Student: The target is a bacterial thioredoxin-like fold domain-containing protein, possibly just one domain of it: MVEIKIFGKKNCAKCQTTKNKFHFFLKEWKVSDKVKVSFYDMDTVDGLAEGAFYGVGEVPTSILEKDGREEARWTGEVPKSEDFKKYLRERP
The starting design is a 66-residue minibinder: MTEDEVWKELVKLTQEFVKRQKAEGKGKSREEIVRETKEFIRTEGSEYWELHQRLLAEKEKEEESS

The predicted pose of the binder on its target:
């Protein structure tokens, strides 16, 4: 089970770009039903607490997990699709 | 202090709390630590939290009144 946790803010352009980019490419690669994408708003109590647990100190921060284990993270940037694609390549 | 400066301090304080809970709370689940962290934000962190929310709301009103 692949999960992508995006920590950001509603008024953060890079954060919104990151969220949209993940949704776009997961749809393009036809794996949207195999990858869970969650957005954590760090201007809420819930999102701030989750961010603290995962050690998030700036936004956007994207964390890719496989089976609950962190495989990659991108801090302070919009991840490149080629970089996160390699974690989503599974045998057909 | 600006909204961003308050937010960064709040993030720092909250991360420090989590680090302490992970070090002291051997066997605590993610869900338990997160729940305790939300309570920390609402109690011990409440001055920064309330200031952050006020500054954020002022910023949003500015955007709506343009």
């Amino acid at each position: 089970m692949v999960e992508i946790k995006i920590f950001g803010k509603k008024n953060c352009a890079k954060c919104q770009t990151t969220k949209n980019k993940f949704h776009f490419f997961l749809k393009e690669w036809k794996v949207s039903d195999k990858v869970k994408v969650s957005f954590y708003d760090m201007d809420t109590v819930d999102g701030l607490a989750e961010g603290a647990f995962y050690g998030v100190g700036e936004v956007p921060t994207s964390i890719l997990e496989k089976d609950g284990r962190e495989e990659a993270r991108w801090t302070g940037e919009v991840p490149k699709s080629e970089d996160f694609k390699k974690y989503l390549r599974e045998r057909p | 202090m600006t909204e961003d400066e308050v937010w960064k301090e709040l993030v720092k304080l909250t991360q420090e709390f989590v680090k302490r809970q992970k070090a002291e709370g051997k066997g605590k689940s993610r869900e338990e630590i997160v729940r305790e962290t939300k309570e920390f934000i609402r109690t011990e962190g409440s001055e920064y939290w309330e200031l952050h929310q006020r500054l954020l709301a002022e910023k949003e009103k500015e955007e709506e009144s343009s």
Where do they meet?

Tutor: The binder's two helices cover a helical stretch of the target, where Val45, Leu48, Ala49, Ala52 and Phe53 offer a nonpolar surface beside acidic Asp46 and Glu50. Target loops add Lys9, Met42, Asp43 and Gly55 through Val59. Every structure and binding outcome here is computed from a model, not measured.

Student: With p.Gln15Ile+p.Ala23Arg+p.Arg30Lys, should we expect the binder to improve?

Tutor: Yes, improvement is expected. Ile15 gives up a hydrogen bond to the target's Val56 backbone but rests against Ala52 and Gly55. Lys30 keeps the salt bridge to target Glu50 and adds packing and a hydrogen bond with Tyr54, despite nearing the target's positive Lys5. Arg23 makes no lasting contact. The edits share the credit, and this mutant becomes the current lead, on which further edits are made.

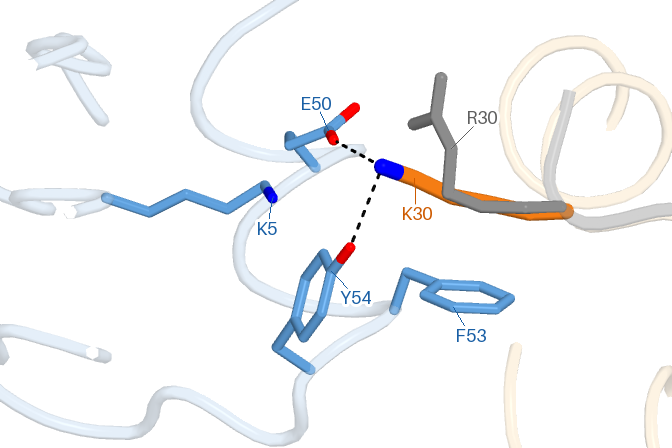
The p.Arg30Lys edit beside target Lys5, Glu50, Phe53 and Tyr54, with the old side chain gray, the new one orange and target residues blue. Each close-up shows one of several predicted models, with close polar atoms joined by dashes; the text follows the consensus of the predictions, so the two can differ.

Student: Up, down, or flat: binding after p.Leu56Glu+p.Lys59Ser+p.Glu63Gln?

Tutor: Down, by prediction. Leu56 lies against target Asp43, and glutamate there puts like charges together, a plausible cost. Binder Glu3 also loses its salt bridge to target Lys9. Ser59 and Gln63 stay off the target.

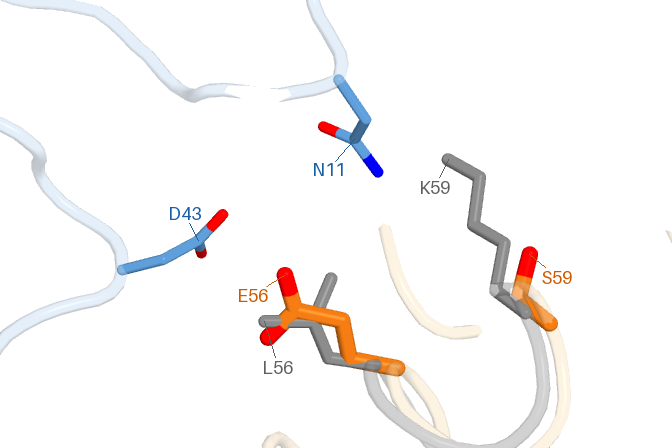
The edits p.Leu56Glu+p.Lys59Ser with target Asn11 and Asp43.

Student: Which direction does affinity move with p.Lys19Glu+p.Trp49Tyr+p.His52Phe?

Tutor: Upward, in the model. Tyr49 keeps tryptophan's contacts with target Val45 and Leu48 while releasing Asp43 and Thr44. Phe52 still leans on target Asp43, without histidine's hydrogen bond, and Glu19 is outside the interface. The contacts mostly shrink, so they don't explain the gain. All three edits join the current lead.

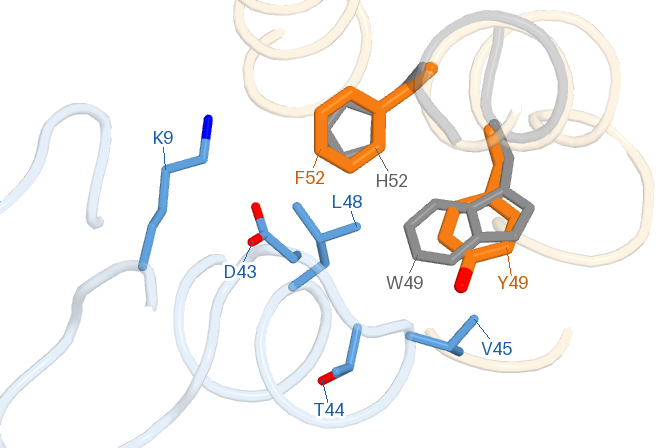
The edits p.Trp49Tyr+p.His52Phe with target Asp43, Thr44, Val45 and Leu48.

Student: Is p.Lys38Ile+p.Phe52Leu+p.Leu56Val a good idea or a bad idea for binding?

Tutor: A bad idea; predicted binding drops. Ile38 touches target Val45 and Ala49 but cannot replace lysine's salt bridge to Asp46. Leu52 only grazes target Asp43, though Val56 still reaches it. Lost charge pairing and lost aromatic packing could both contribute.

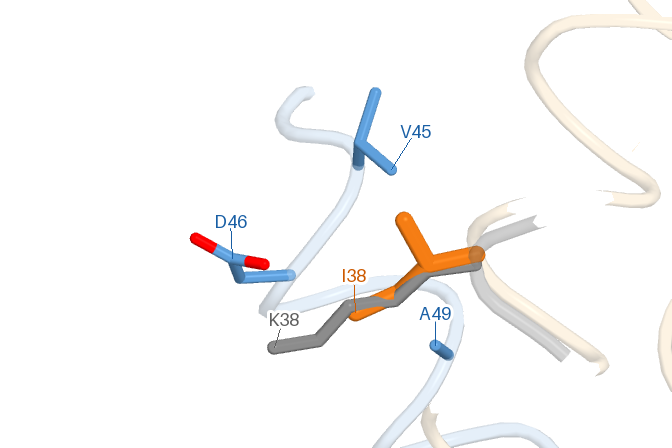
The p.Lys38Ile edit with target Val45, Asp46 and Ala49.

Student: Should p.Ile15Thr+p.Val34Met+p.Lys59Ser be considered a downgrade from the current lead?

Tutor: Yes, a large predicted downgrade. Smaller, more polar Thr15 loses isoleucine's fit against target Ala52 and Gly55. Met34 reaches target Ala49 and Glu50 as well as Phe53, but touching more need not mean fitting better. Ser59 remains uninvolved.

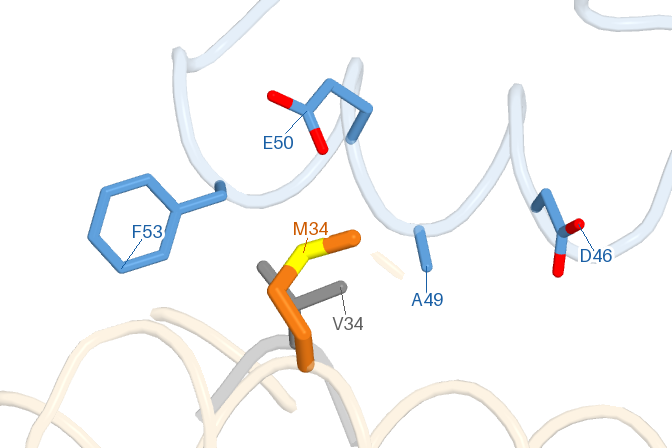
The p.Val34Met edit with target Ala49, Glu50 and Phe53.

Student: If we introduce p.Val34Asn+p.Ile41Val+p.Glu63Leu, should the binder improve?

Tutor: No, expect a decline. Polar Asn34 loses valine's contact with target Phe53. Val41, one carbon smaller than isoleucine, keeps target Val45 but falls short of Leu48 and Ala49. Both probably leave nonpolar surface less well covered. Leu63 finds no partner.

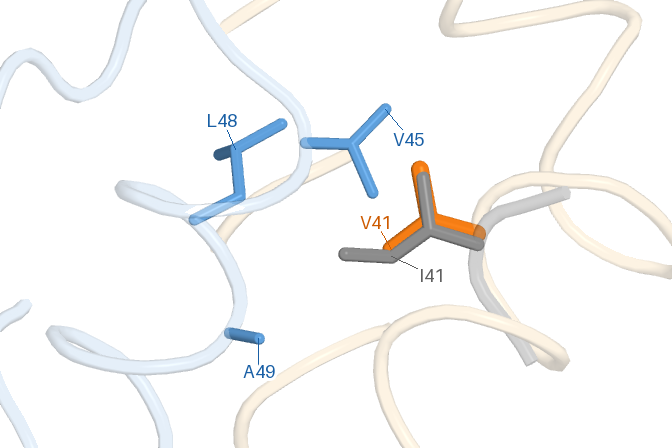
The p.Ile41Val edit with target Val45, Leu48 and Ala49.

Student: Is binding up, down, or flat after p.Lys22Gly+p.Lys30Met+p.Glu63Lys?

Tutor: Down, as modelled. Gly22 has no side chain to lie against target Phe53 or hydrogen-bond to its backbone, and glycine tends to loosen helices. Met30 still touches target Phe53 and Tyr54 but forfeits the Glu50 salt bridge and Tyr54 hydrogen bond. Lys63 adds no contact.

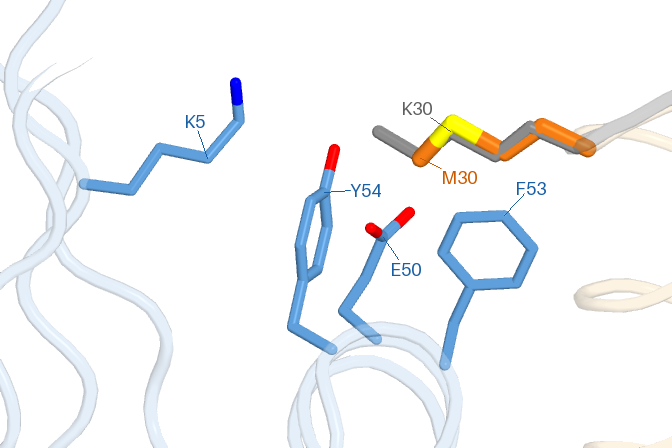
The p.Lys30Met edit with target Glu50, Phe53 and Tyr54.

Student: Which way does affinity go with p.Ile33Met+p.Val34Ala+p.Arg42Tyr?

Tutor: Downward, by prediction. Met33 and Tyr42 keep their respective target partners, Phe53 and Val45. However, short Ala34 no longer reaches Phe53, binder Val18 loses it too, and binder Ile41 leaves target Ala49. Thinner packing along the target helix is a likely cause.

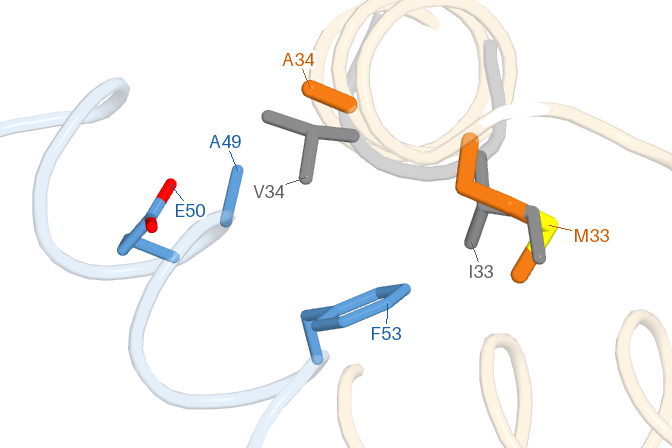
The edits p.Ile33Met+p.Val34Ala with target Ala49, Glu50 and Phe53.

Student: And p.Leu10Ile+p.Val18Arg+p.Lys38Ile: good or bad for binding?

Tutor: Bad; computed binding falls. Ile10 still meets target Leu48, and Arg18 still meets target Ala52 and Phe53, but binder Thr14 and Ile15 lose their packing, perhaps displaced by the long arginine. Ile38 again sacrifices the salt bridge to target Asp46.

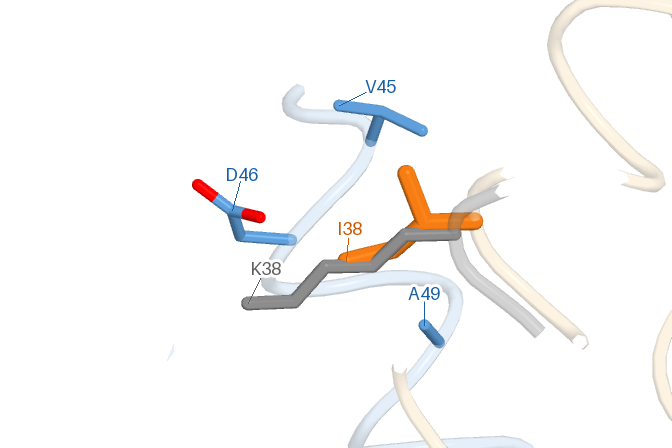
The p.Lys38Ile edit beside target Val45, Asp46 and Ala49.

Student: Does p.Trp7Glu+p.Leu10Met+p.Val11Glu+p.Tyr49Phe count as a downgrade?

Tutor: Yes, a steep one in the prediction. Both glutamates form salt bridges with target Lys9, but Trp7's packing against target Met42 and Val59 disappears, along with its hydrogen bond to the Met42 backbone. Phe49 leaves target Val45 and Leu48, while Met10 retains Leu48. The new charge pairs apparently cannot repay these losses.

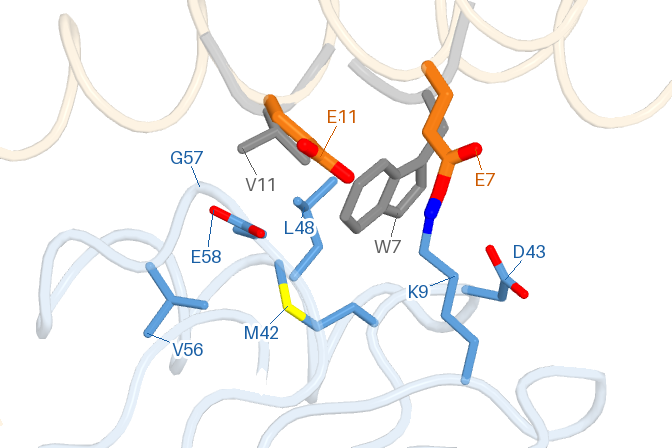
The edits p.Trp7Glu+p.Val11Glu with target Lys9, Met42, Asp43 and Leu48.

Student: Should we expect improvement from p.Ile41His+p.Gln53Glu+p.Glu63Thr?

Tutor: No, expect a large decline. His41 keeps target Leu48 but loses Val45 and Ala49, suggesting that a polar ring suits this patch poorly. Glu53 lacks the amide with which glutamine donates a hydrogen bond to the target's Asp43 backbone. Thr63 is uninvolved.

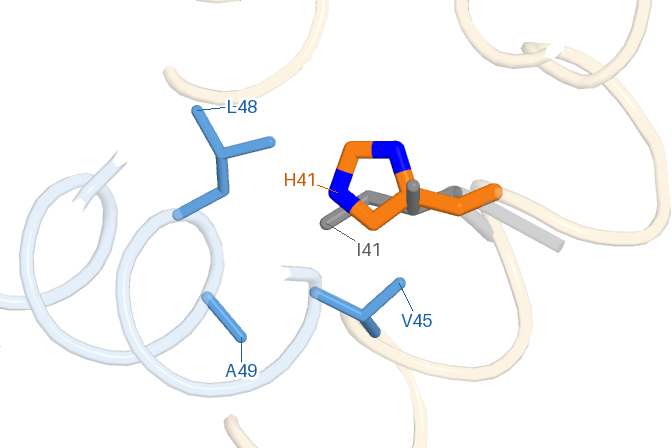
The p.Ile41His edit with target Val45, Leu48 and Ala49.

Student: Up, down, or flat after p.Leu10Phe+p.Phe52Leu+p.Leu56Phe?

Tutor: Predicted binding is far down. Phe10 still touches target Leu48, but neither Leu52 nor Phe56 holds target Asp43. Binder Tyr49 also loses its packing and binder Gln53 its hydrogen bond, as though this stretch of the second helix no longer seats properly.

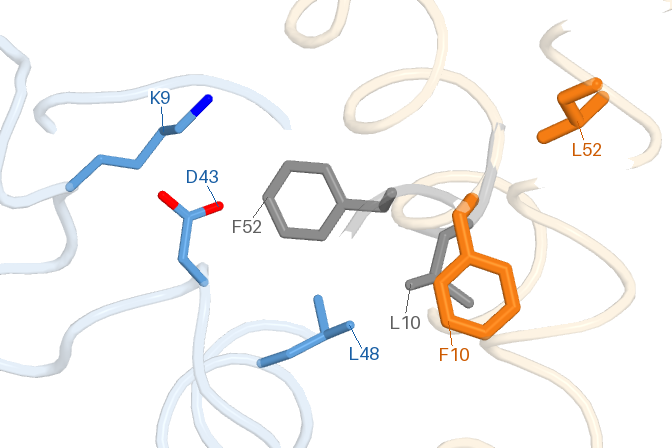
The edits p.Leu10Phe+p.Phe52Leu with target Lys9, Asp43 and Leu48.

Student: Where does affinity move with p.Ile15Gln+p.Lys30Arg+p.Val34Leu+p.Tyr49Trp?

Tutor: Sharply downward, in the model. Three edits restore starting residues. Gln15 trades packing on target Gly55 for a hydrogen bond to the Val56 backbone, Arg30 keeps its polar bonds but stops packing against target Tyr54, and Trp49 regains target Thr44. Leu34 adds target Glu50, while binder Leu10 and Val11 lose their contacts. This fits the earlier gains, though Leu34 may share the blame.

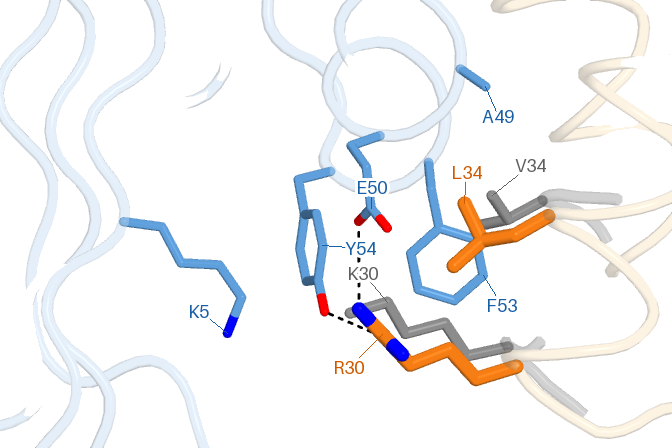
The edits p.Lys30Arg+p.Val34Leu with target Glu50, Phe53 and Tyr54.

Student: Good idea or bad idea: p.Thr14Ser+p.Lys22Arg+p.Glu62Arg+p.Ser66Gln?

Tutor: A good idea; predicted affinity rises. Arg22 preserves lysine's packing and backbone hydrogen bond with target Phe53. Ser14 merely brushes target Ala52, where threonine packs, and neither Arg62 nor Gln66 engages the target. The contacts leave this gain unexplained. All four edits enter the current lead.

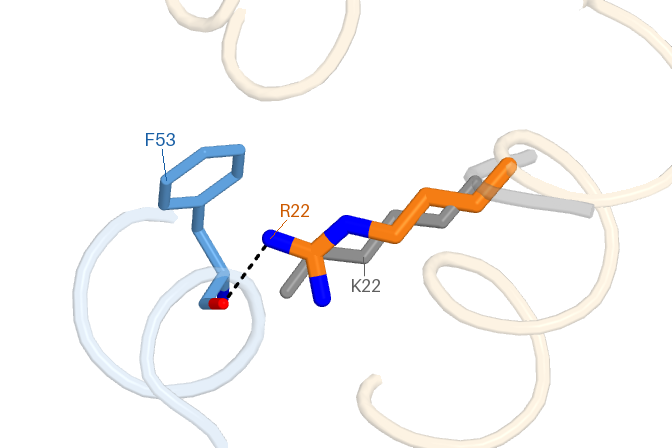
The p.Lys22Arg edit with target Phe53.

Student: Is p.Ser14Arg+p.Val18Ala+p.Ile33Glu+p.Ile41Leu a downgrade from that lead?

Tutor: Yes, a large predicted downgrade. Arg14 gains packing and hydrogen bonds to the backbones of target Leu48 and Val56. But Ala18 loses target Phe53, Glu33 sets a charge against that ring, and Leu41 loses target Ala49. Poorer nonpolar fit seems to outweigh the additions.

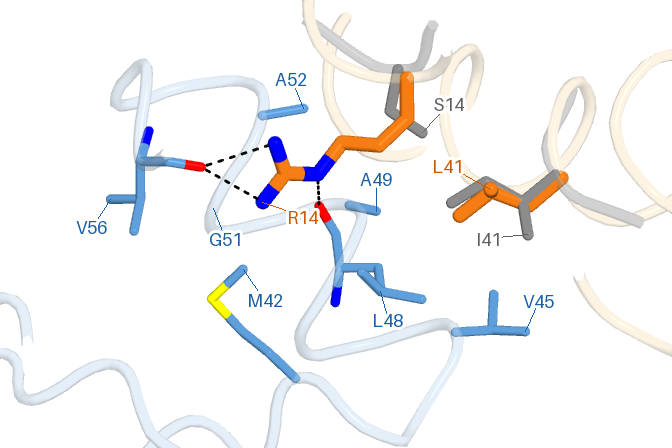
The edits p.Ser14Arg+p.Ile41Leu with target Val45, Leu48, Ala49, Ala52 and Val56.

Student: Would p.Leu10Phe+p.Val11Phe+p.Arg22Leu improve the binder?

Tutor: No, expect a severe decline. This mutant cannot be placed reliably on the target, so its contacts are unknown. In the current lead, Val11 sits against target Gly57, where a ring may not fit, and Arg22 gives the target's Phe53 backbone a hydrogen bond that a leucine side chain cannot supply.

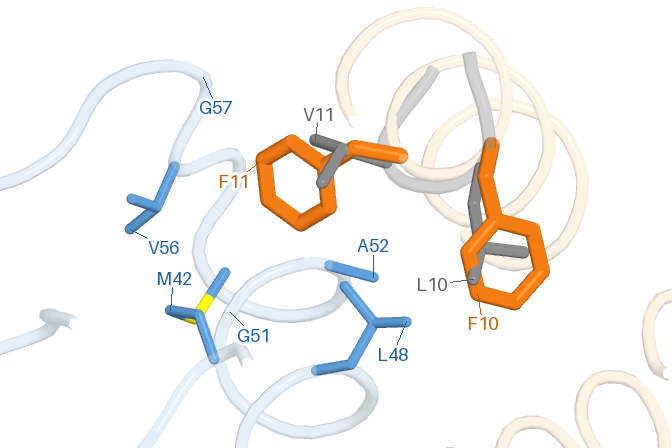
The edits p.Leu10Phe+p.Val11Phe with target Met42, Leu48 and Gly57.

Student: Up, down, or flat: binding after p.Trp7Leu+p.Val11His+p.Ile33Trp?

Tutor: Far down, by prediction, and again the bound arrangement is uncertain. Trp7 in the current lead spans target Lys9, Met42, Leu48, Glu58 and Val59, probably too much for leucine to cover. His11 and Trp33 might also crowd target Gly57 and Phe53, respectively.

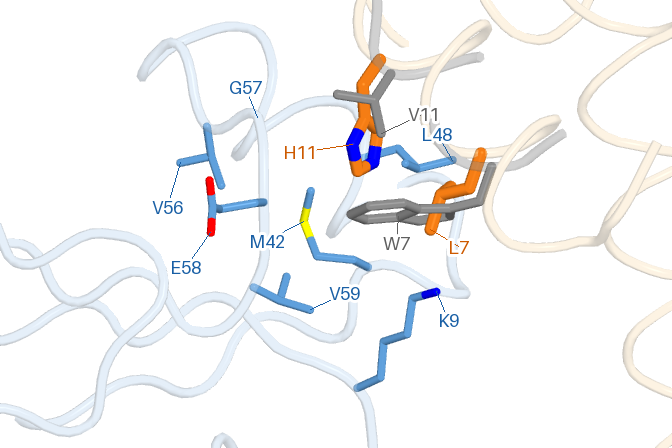
The edits p.Trp7Leu+p.Val11His with target Lys9, Met42, Gly57 and Val59.

Student: Which direction does affinity take with p.Val18Met+p.Lys38Met+p.Tyr49Lys+p.Leu56Arg?

Tutor: Steeply downward, as computed. Met18 and Met38 preserve their positions' packing, but the salt bridge to target Asp46 goes. Lys49 scarcely reaches target Val45 and leaves Leu48. Arg56 loses target Asp43 despite their opposite charges, a reminder that salt bridges need suitable geometry too.

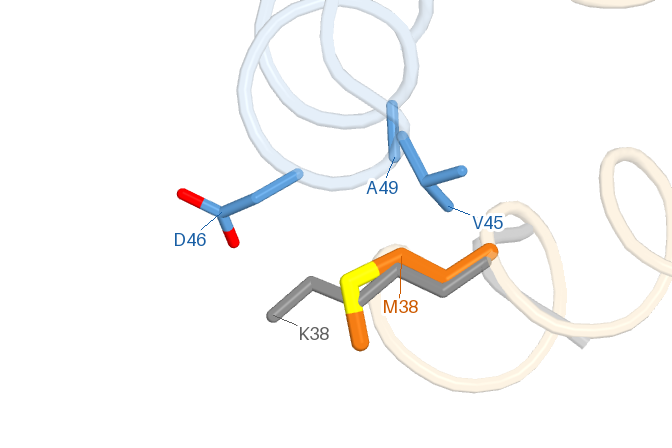
The p.Lys38Met edit with target Val45, Asp46 and Ala49.

Student: Which design is best overall?

Tutor: The current lead, predicted to bind far better than the start. It combines p.Gln15Ile+p.Ala23Arg+p.Arg30Lys, p.Lys19Glu+p.Trp49Tyr+p.His52Phe and p.Thr14Ser+p.Lys22Arg+p.Glu62Arg+p.Ser66Gln.
Its sequence is: MTEDEVWKELVKLSIEFVERQRREGKGKSKEEIVRETKEFIRTEGSEYYELFQRLLAEKEKREESQ

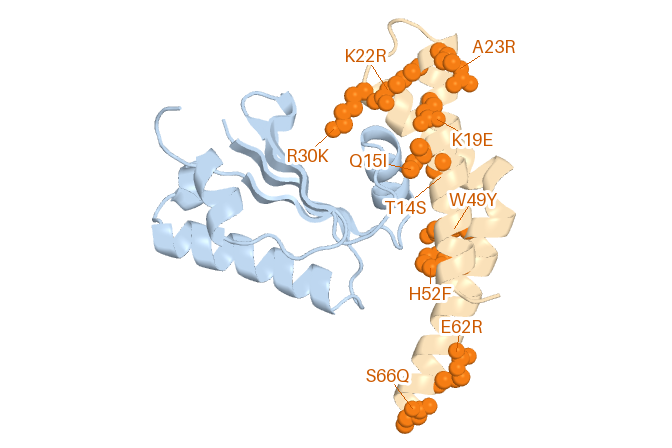
The whole final complex, with the target pale blue, the binder pale orange and side chains that differ from the start as orange spheres.

Student: So what does this target want from a binder?

Tutor: Because edits come in groups, each position's preference is an inference. The predictions favor a closely fitted nonpolar face: Ile41 over target Val45, Leu48 and Ala49, Ile15 against target Ala52 and Gly55, and the binder's Val18, Ile33 and Val34 around target Phe53. They favor broad Trp7 and compact Val11 against the target's loops, aromatic Tyr49 over target Val45 and Leu48, and the binder's Phe52 and Leu56 against target Asp43.

Around that face, they favor positive Lys30 and Lys38 paired with target Glu50 and Asp46, and hydrogen-bond donors Arg22 and Gln53 reaching the backbones of target Phe53 and Asp43. They argue against removing those polar links, placing acids near target Asp43, adding charges to the nonpolar face, replacing Trp7, or changing the size or shape of the binder's Val11, Val34 and Ile41.